Mutating a nanobody against a Toprim domain protein from Cuniculiplasma

A phenylalanine on one helix of the target, a Toprim domain-containing protein from Cuniculiplasma, offers its ring to both CDR1 and CDR2 of the starting nanobody. Around it lies a largely hydrophobic surface with polar residues at the rim. Every structure and every change in binding described here comes from computation, and none is measured.

Target sequence: MEPIIVEGDHDVKALREVGITGEIIKINQGISIENFCSRISSQYSKVILLTDFDRKGNELQSKISEILQSYGCKINSRFWYFIDHSFKIKSVEDLPWLLQENQ

Starting nanobody: EVQLVESGGGVVQPGGSLRLSCVASRITGPILAMAWYRQTPGNQRDWLATIIGSRAIGYADSVKGRFTVSRDNAKNTVYLQMNSLRPEDTALYYCRDQDYGYWGQGTLVTVSS

A model of the two together, with the target as the first chain:
Amino acid sequence: MEPIIVEGDHDVKALREVGITGEIIKINQGISIENFCSRISSQYSKVILLTDFDRKGNELQSKISEILQSYGCKINSRFWYFIDHSFKIKSVEDLPWLLQENQ
Amino acid sequence: EVQLVESGGGVVQPGGSLRLSCVASRITGPILAMAWYRQTPGNQRDWLATIIGSRAIGYADSVKGRFTVSRDNAKNTVYLQMNSLRPEDTALYYCRDQDYGYWGQGTLVTVSS
């Protein structure tokens, strides 16, 4: 299964709360984005990229996608795109509350 | 490319129950969000319910309390349990991959008055 790349610990918690399983990898703030992507591409041929939905998250989505593609790693941004276009949340952290308002 | 197949439709009397299934195949990665819709002739498809992961579930007001969505990730299957069925629930029922927007072919539910 493709790992899910997220920004931080709160995003990991949110994905687990909604029952998403599998490998989740946090972006490493202690190294450059280039080094992080190089390490990811050495271990995985495909990843799911799930950054936040604000301006910073959009920029990060694009930057990481560009670098990983340059290493031949395939990027799945389909869930990110669905959430970004269907809802007005700023963070993956908010996923557990997203559908409760519609119940 | 993902392929979705609905099943479990049929004819039922008012007050009855049906359980629909949607099986996803040709999956190359996880599908994080699935939804159920229905359509009557001459109308747009109506959203009924969405499940994100296995626990984040939302329903349209028209089906709250009567319909239940669940998911079996081991079988790549999403279910729609429909209880207390009414004639106005008669429709073609679709599952949808909310990540990409792929649709199944639909399964017909008829609730005879």

Numbering runs sequentially along each chain and follows no antibody scheme. The phenylalanine is target F79, met by binder L32, A33 and I52. Each variant is built on the reference, the best design so far, and compared with it. All mutations are in the binder, and target residues are marked as such.

1. L32Q+I52L alters CDR1 and CDR2. L32 rests against target I20 and F79, and I52 against target F79 and L99. With L32Q+I52L, the predicted affinity of the binder for the target falls sharply. No reliable docking emerges, and the starting design remains the reference. A polar amide may suit this oily patch poorly, but the pair cannot show which mutation matters.

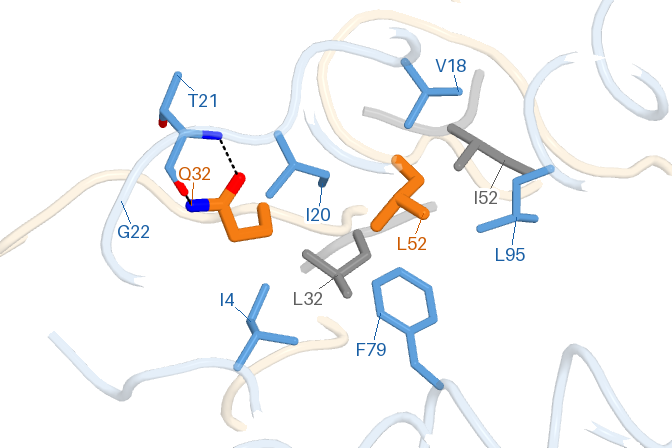
L32Q+I52L near target I20, F79 and L95, with old side chains gray, new ones orange and target residues blue. In every panel, a dashed line is a polar contact in that particular model; the text counts only contacts that most of the models share.

2. I52L alone moves a branch in the side chain touching target F79 and L99. The modelled interaction loses a great deal of strength against the reference. Again the binder cannot be placed with confidence, so I52L suffices for the drop, and the effect of L32Q stays unknown. Leucine is about as hydrophobic as isoleucine, which suggests a problem of shape in this setting.

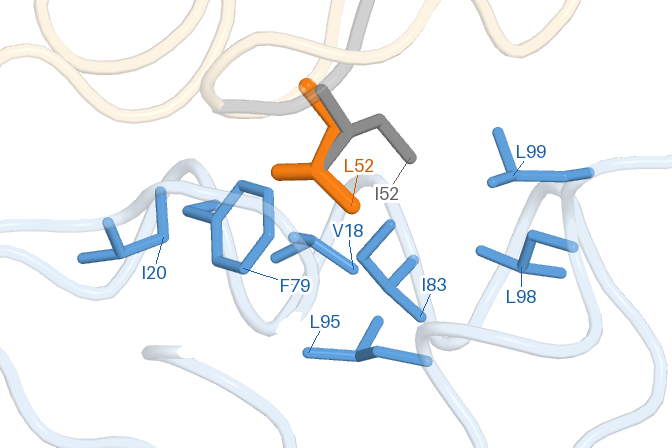
I52L among target V18, F79, L95 and L99.

3. G29H+P30I changes neighbors in CDR1. G29 grazes target E2, while P30 lies on target M1 and I48. Model output for G29H+P30I: improved binding to the target. This becomes the reference. H29 makes only light contacts, whereas I30 keeps proline's partners and adds packing and a backbone hydrogen bond with target E2. Binder T28 bonds to target K46, though CDR2 loses some contacts. Replacing proline frees a backbone NH and may let the loop settle, but neither mutation is tested alone.

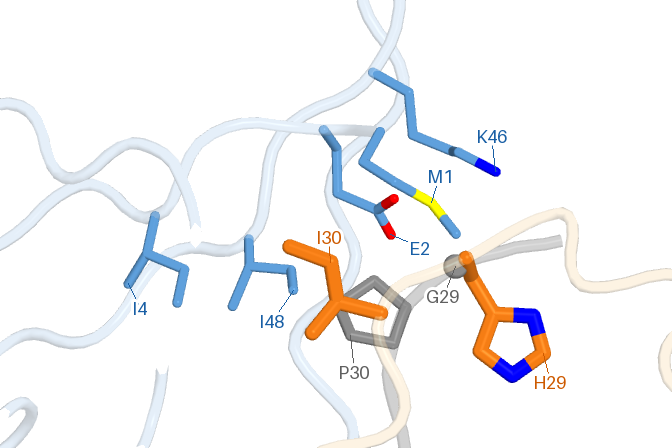
G29H+P30I beside target M1, E2, K46 and I48.

4. L32K+R55P replaces L32, which touches target I20, I48 and F79, and R55 of CDR2, which touches target V18 and L99. We flag L32K+R55P as probably far looser than the reference. The prediction finds no convincing arrangement. Burying lysine's charge is costly and proline restricts a loop's backbone, so either could be responsible.

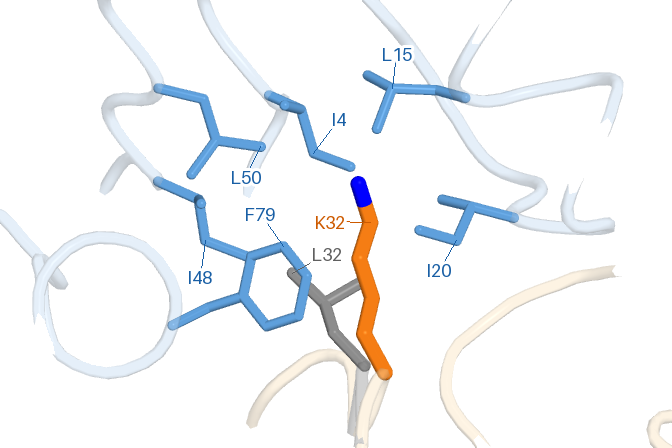
L32K laid onto the reference pose, near target I20, I48 and F79.

5. Q98E puts a charge on the CDR3 glutamine that leans on target F82. If the binder takes on Q98E, its engagement with the target will likely be impaired. E98 leaves the ring and only brushes target R78. Binder Y100 gains a hydrogen bond to target K46 as T28 loses one. In this pose, giving up the aromatic contact seems to cost more than a nearby opposite charge repays.

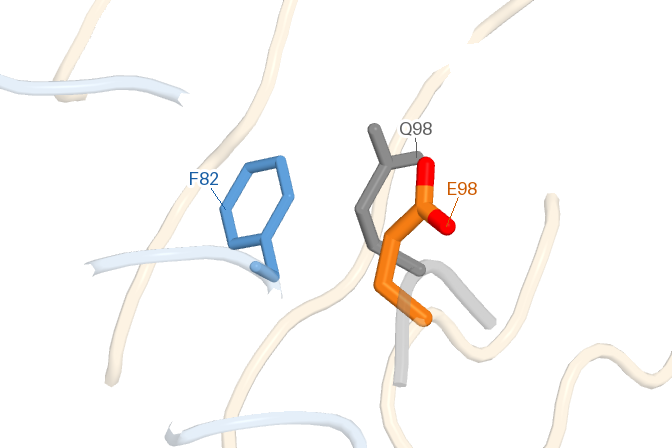
Q98E next to target F82.

6. I52T+Y100D spans CDR2 and CDR3. I52 touches target F79, while Y100 hydrogen-bonds to target N76 and lies against it and target R78. With I52T+Y100D, predicted affinity drops steeply. The complex has no dependable geometry. Both replacements are smaller and more polar, so lost packing is a plausible cause at either site.

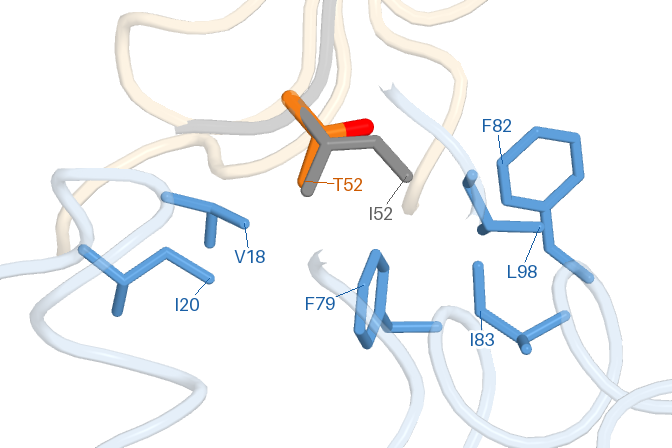
I52T laid onto the reference pose, near target V18, F79 and I83.

7. D99T removes a CDR3 carboxylate that sits against target F79. The interaction made by the D99T variant is predicted to gain strength over the reference, which it replaces. The binder shifts, and the backbone of T99 hydrogen-bonds to target N76. Binder I52 reaches target I83 and F87, and R55 regains a backbone bond with target V18, while CDR1 gives up bonds to target E2 and K46. A compact, neutral residue probably sits more easily than a charge beside the hydrophobic patch.

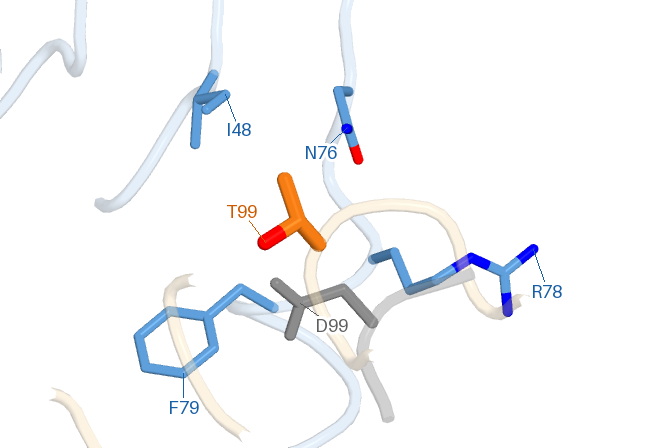
D99T with target I48, N76, R78 and F79.

8. T99R changes the same position, now linked through its backbone to target N76. The model's output for T99R is severely impaired binding. It yields no trustworthy placement. Arginine could in principle make the same backbone bond, so its length or its charge, near target R78, is the likelier obstacle.

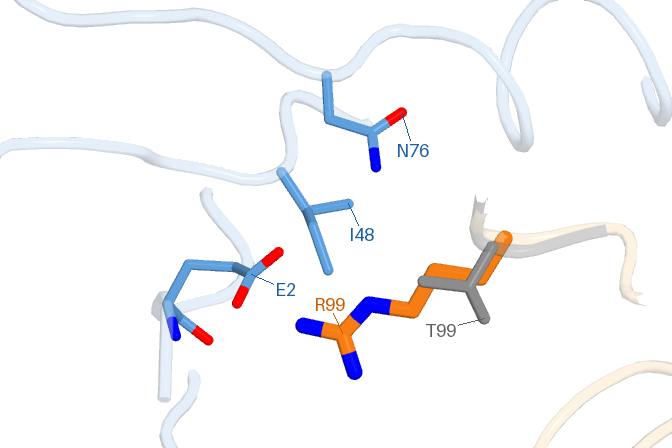
T99R laid onto the reference pose, near target E2, I48 and N76.

9. H29M swaps a CDR1 histidine that just skims target M1. H29M is flagged as probably looser than the reference. M29 merely grazes target E2. Elsewhere, contacts with target I4 and N76 appear, while those of binder L32 with target I48, I52 with target F87 and A56 with target L99 vanish. Position 29 hardly touches the target, so the effect may be indirect, through the way the loop sits.

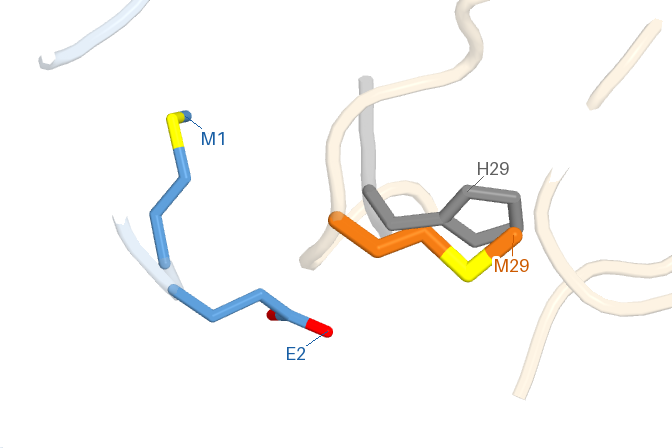
H29M beside target M1 and E2.

10. A56F enlarges a CDR2 alanine nestled against target V18 and L99. Should the binder take on A56F, its engagement is expected to weaken. F56 finds only the same partners, and binder I52 parts from target I83. The ring may prop the loop away from the surface, since hydrophobic bulk helps only where there is room for it.

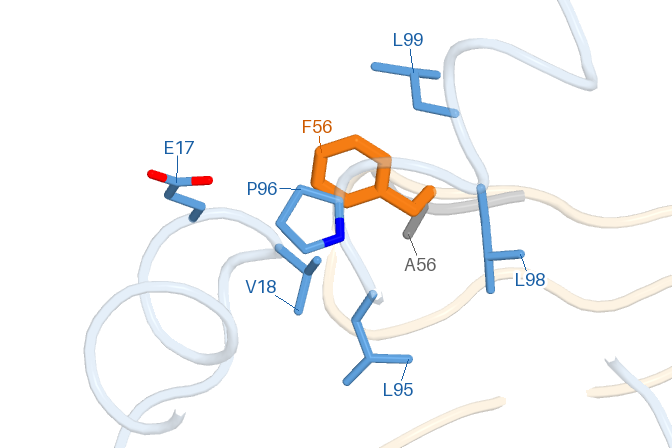
A56F near target V18, L95, P96 and L99.

11. I57R+T99S alters I57 of CDR2, which touches target N102 and bonds to it through the backbone, and T99, whose backbone bonds to target N76. With I57R+T99S, computed affinity falls a long way. No well-defined complex is predicted. Both positions lose a beta-branched side chain and one gains a charge, but their contributions cannot be separated.

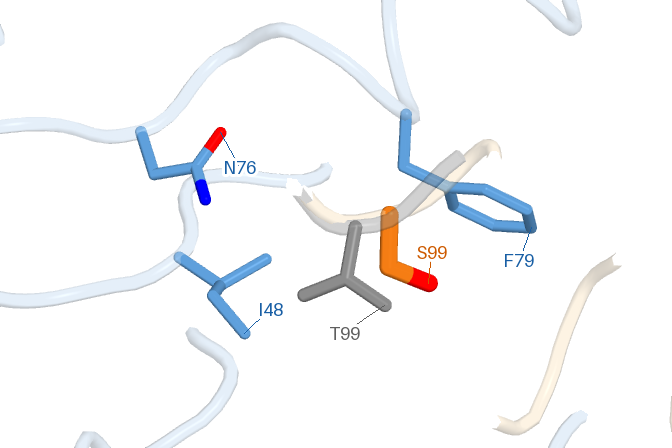
T99S laid onto the reference pose, near target I48, N76 and F79.

12. I30E introduces an acid where I30, since the shift in pose, only brushes target M1 and T21. The modelled interaction gains strength, and I30E joins the reference. E30 lies along target I20 and T21, hydrogen-bonding to T21 itself and to the backbone at T21 and G22. Framework residue W47 also meets target S86. Exposed backbone NH groups are good partners for a carboxylate, which probably anchors a position that was contributing little.

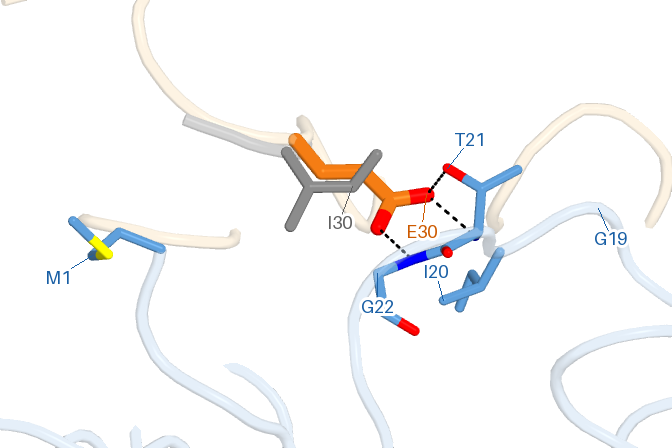
I30E against target I20, T21 and G22.

13. G53I adds a side chain to a CDR2 glycine in glancing contact with target V18, G19 and I20. Model output for G53I: greatly impaired binding. I53 does pack against target V18, I20 and L99, but the binder moves. CDR1 turns toward target E2 and I4, and E30 loses its hold on target T21. Glycine probably permits a close approach or a backbone turn that isoleucine cannot match.

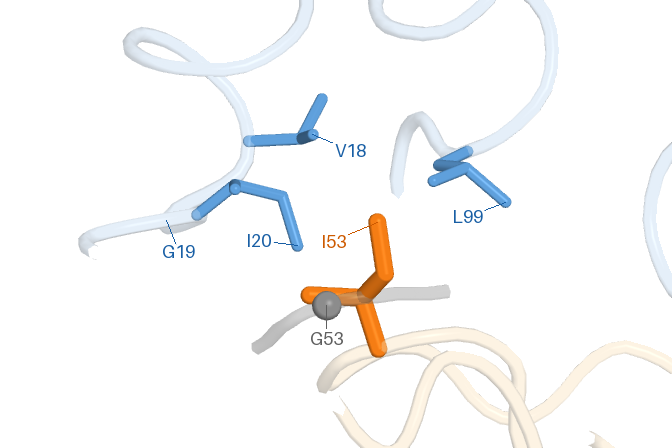
G53I among target V18, G19, I20 and L99.

14. Q98D shortens and charges the residue resting on target F82. We flag Q98D as probably much looser than the reference. D98 still touches the ring. Binder L32 and Y100 pick up target I4 and N76, while I52 loses target I83. These modest changes do not explain so large a drop, although a short side chain may struggle to keep its charge in water.

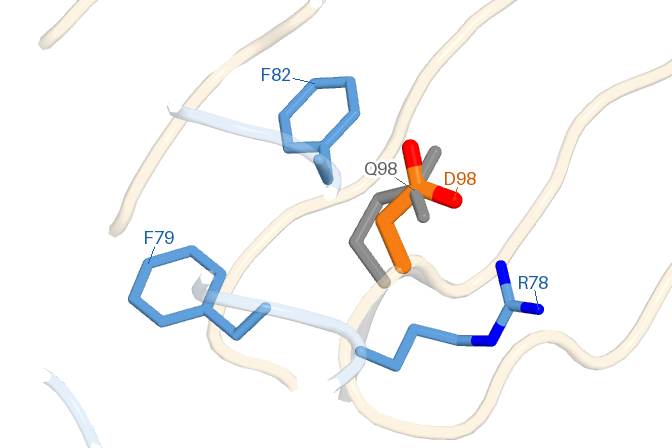
Q98D with target R78, F79 and F82.

15. Q98E returns on the present reference, where Q98 still leans on target F82. If the binder takes on Q98E here, its engagement will likely be preserved. With no clear gain, Q98 stays. E98 keeps the ring contact it lost in variant 5, which may explain the difference, and its extra length over aspartate may keep the charge solvated. Binder L32 gains target I4, while A35 and W47 lose target F82 and S86, respectively.

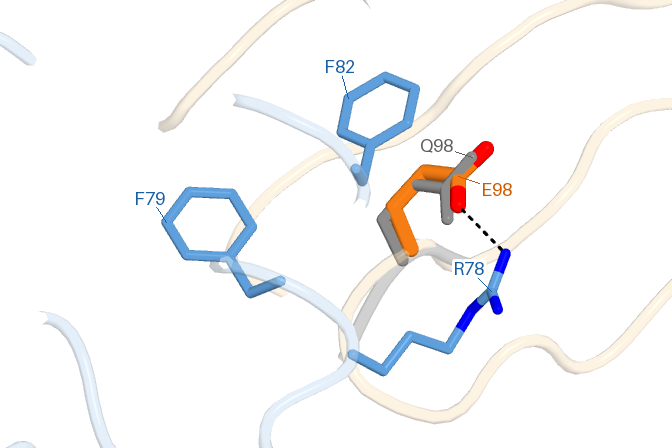
Q98E with target R78, F79 and F82.

16. Y100W replaces a tyrosine that lies against target E2, hydrogen-bonds to it, and bonds through its backbone to target R78. With Y100W, predicted affinity falls. W100 touches target E2 and N76 but makes neither bond, and binder A35 and W47 let go of target F82. New contacts with target I4 and N102 apparently do not compensate. Tyrosine's hydroxyl probably suits this polar rim better than a larger ring does.

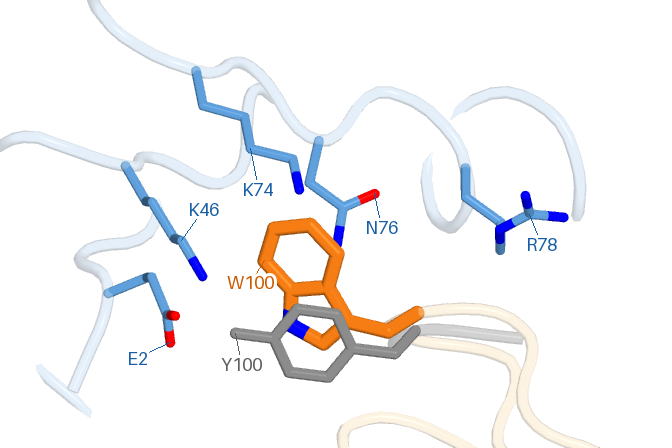
Y100W near target E2, K46, N76 and R78.

17. E30I+I52L changes E30, hydrogen-bonded at target T21 and G22, and I52, which touches target F79, I83 and F87. The interaction made by this variant is predicted to gain strength, and it becomes the reference. The pose shifts: I30 settles on target E2, I4 and I48, and L52 on target V18, F79 and L95. Binder R55 and I57 reach target P96 and L95, respectively. The sequence differs from variant 7 only by I52L and ranks above it, so the mutation that hurt in variant 2 helps here. The intervening CDR1 and CDR3 mutations probably allow a seating that fits leucine.

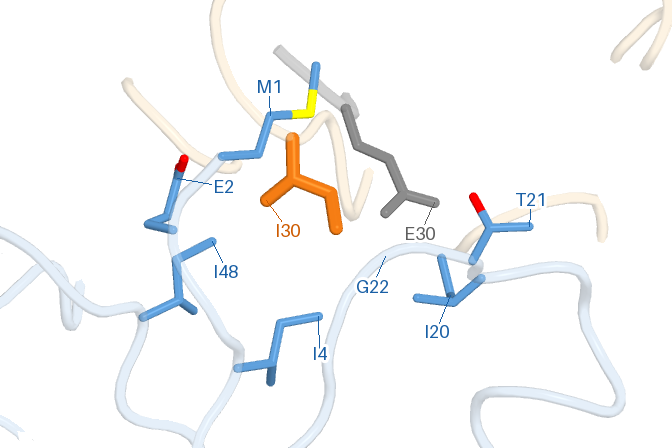
E30I with target E2, I4, T21, G22 and I48.

18. G58I replaces a CDR2 glycine that lightly touches target F87 and L99. The model's output for G58I is strongly impaired binding. I58 packs against target F87, but binder W47 loses that ring, I30 leaves target I4, and S54 drops a bond to the backbone of target V18. Despite new contacts from binder R55 and A56, the added bulk seems to displace better interactions.

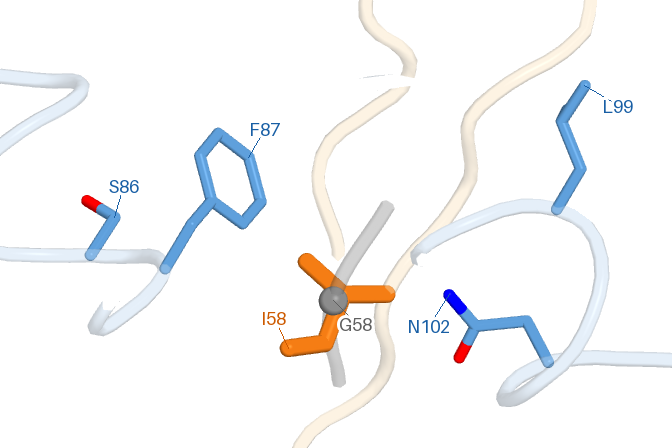
G58I near target S86, F87, L99 and N102.

19. L32R+R96V changes L32, against target I20 and F79, and R96 of CDR3, whose positive charge lies close to target R78. L32R+R96V is flagged as probably far looser than the reference. No credible binding mode is found. Any relief of repulsion may be outweighed by placing arginine in the hydrophobic patch, but R96V is never tested alone.

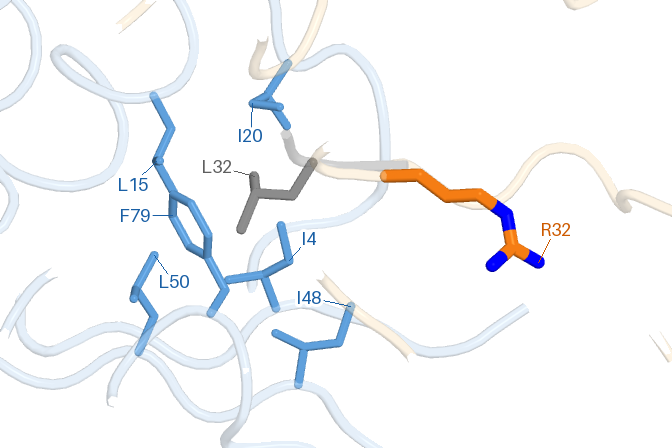
L32R near target I20, I48, L50 and F79.

The best design overall is variant 17. It carries G29H+P30I+I52L+D99T relative to the start and is predicted to bind far better, with a confidently modelled interface.

Final nanobody: EVQLVESGGGVVQPGGSLRLSCVASRITHIILAMAWYRQTPGNQRDWLATILGSRAIGYADSVKGRFTVSRDNAKNTVYLQMNSLRPEDTALYYCRDQTYGYWGQGTLVTVSS

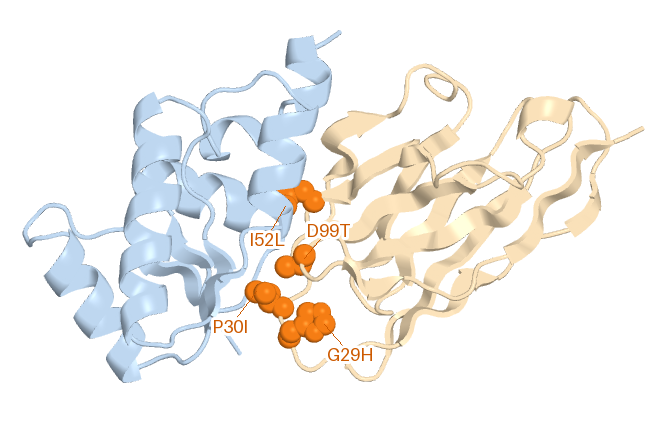
The whole final complex, with the target pale blue, the binder pale orange and side chains that differ from the start as orange spheres.

The predictions favor a hydrophobic center, with binder L32, A33 and L52 around target F79, I30 on target I4 and I48, and W47, T50 and Q98 over target F82. Binder I57 and Y59 extend the cover to target L95, L98 and L99. At the edges they favor hydrogen bonds: S54 and R55 to the backbone of target V18 and P96, the backbone of a compact, neutral T99 to target N76, and Y100 to target E2 and R78.

Positions 30 and 52 are best judged together with the pose. Position 30 can use glutamate at the target's backbone or isoleucine on its hydrophobic surface, and the preferred branching at 52 depends on the other loops.

The predictions disfavor bulk at binder 53, 56 and 58, methionine at 29, aspartate at 98, a charge at 99 and tryptophan at 100. Every variant with a polar or charged residue at 32 also fares badly, though always alongside another mutation, so leucine remains the favored choice there.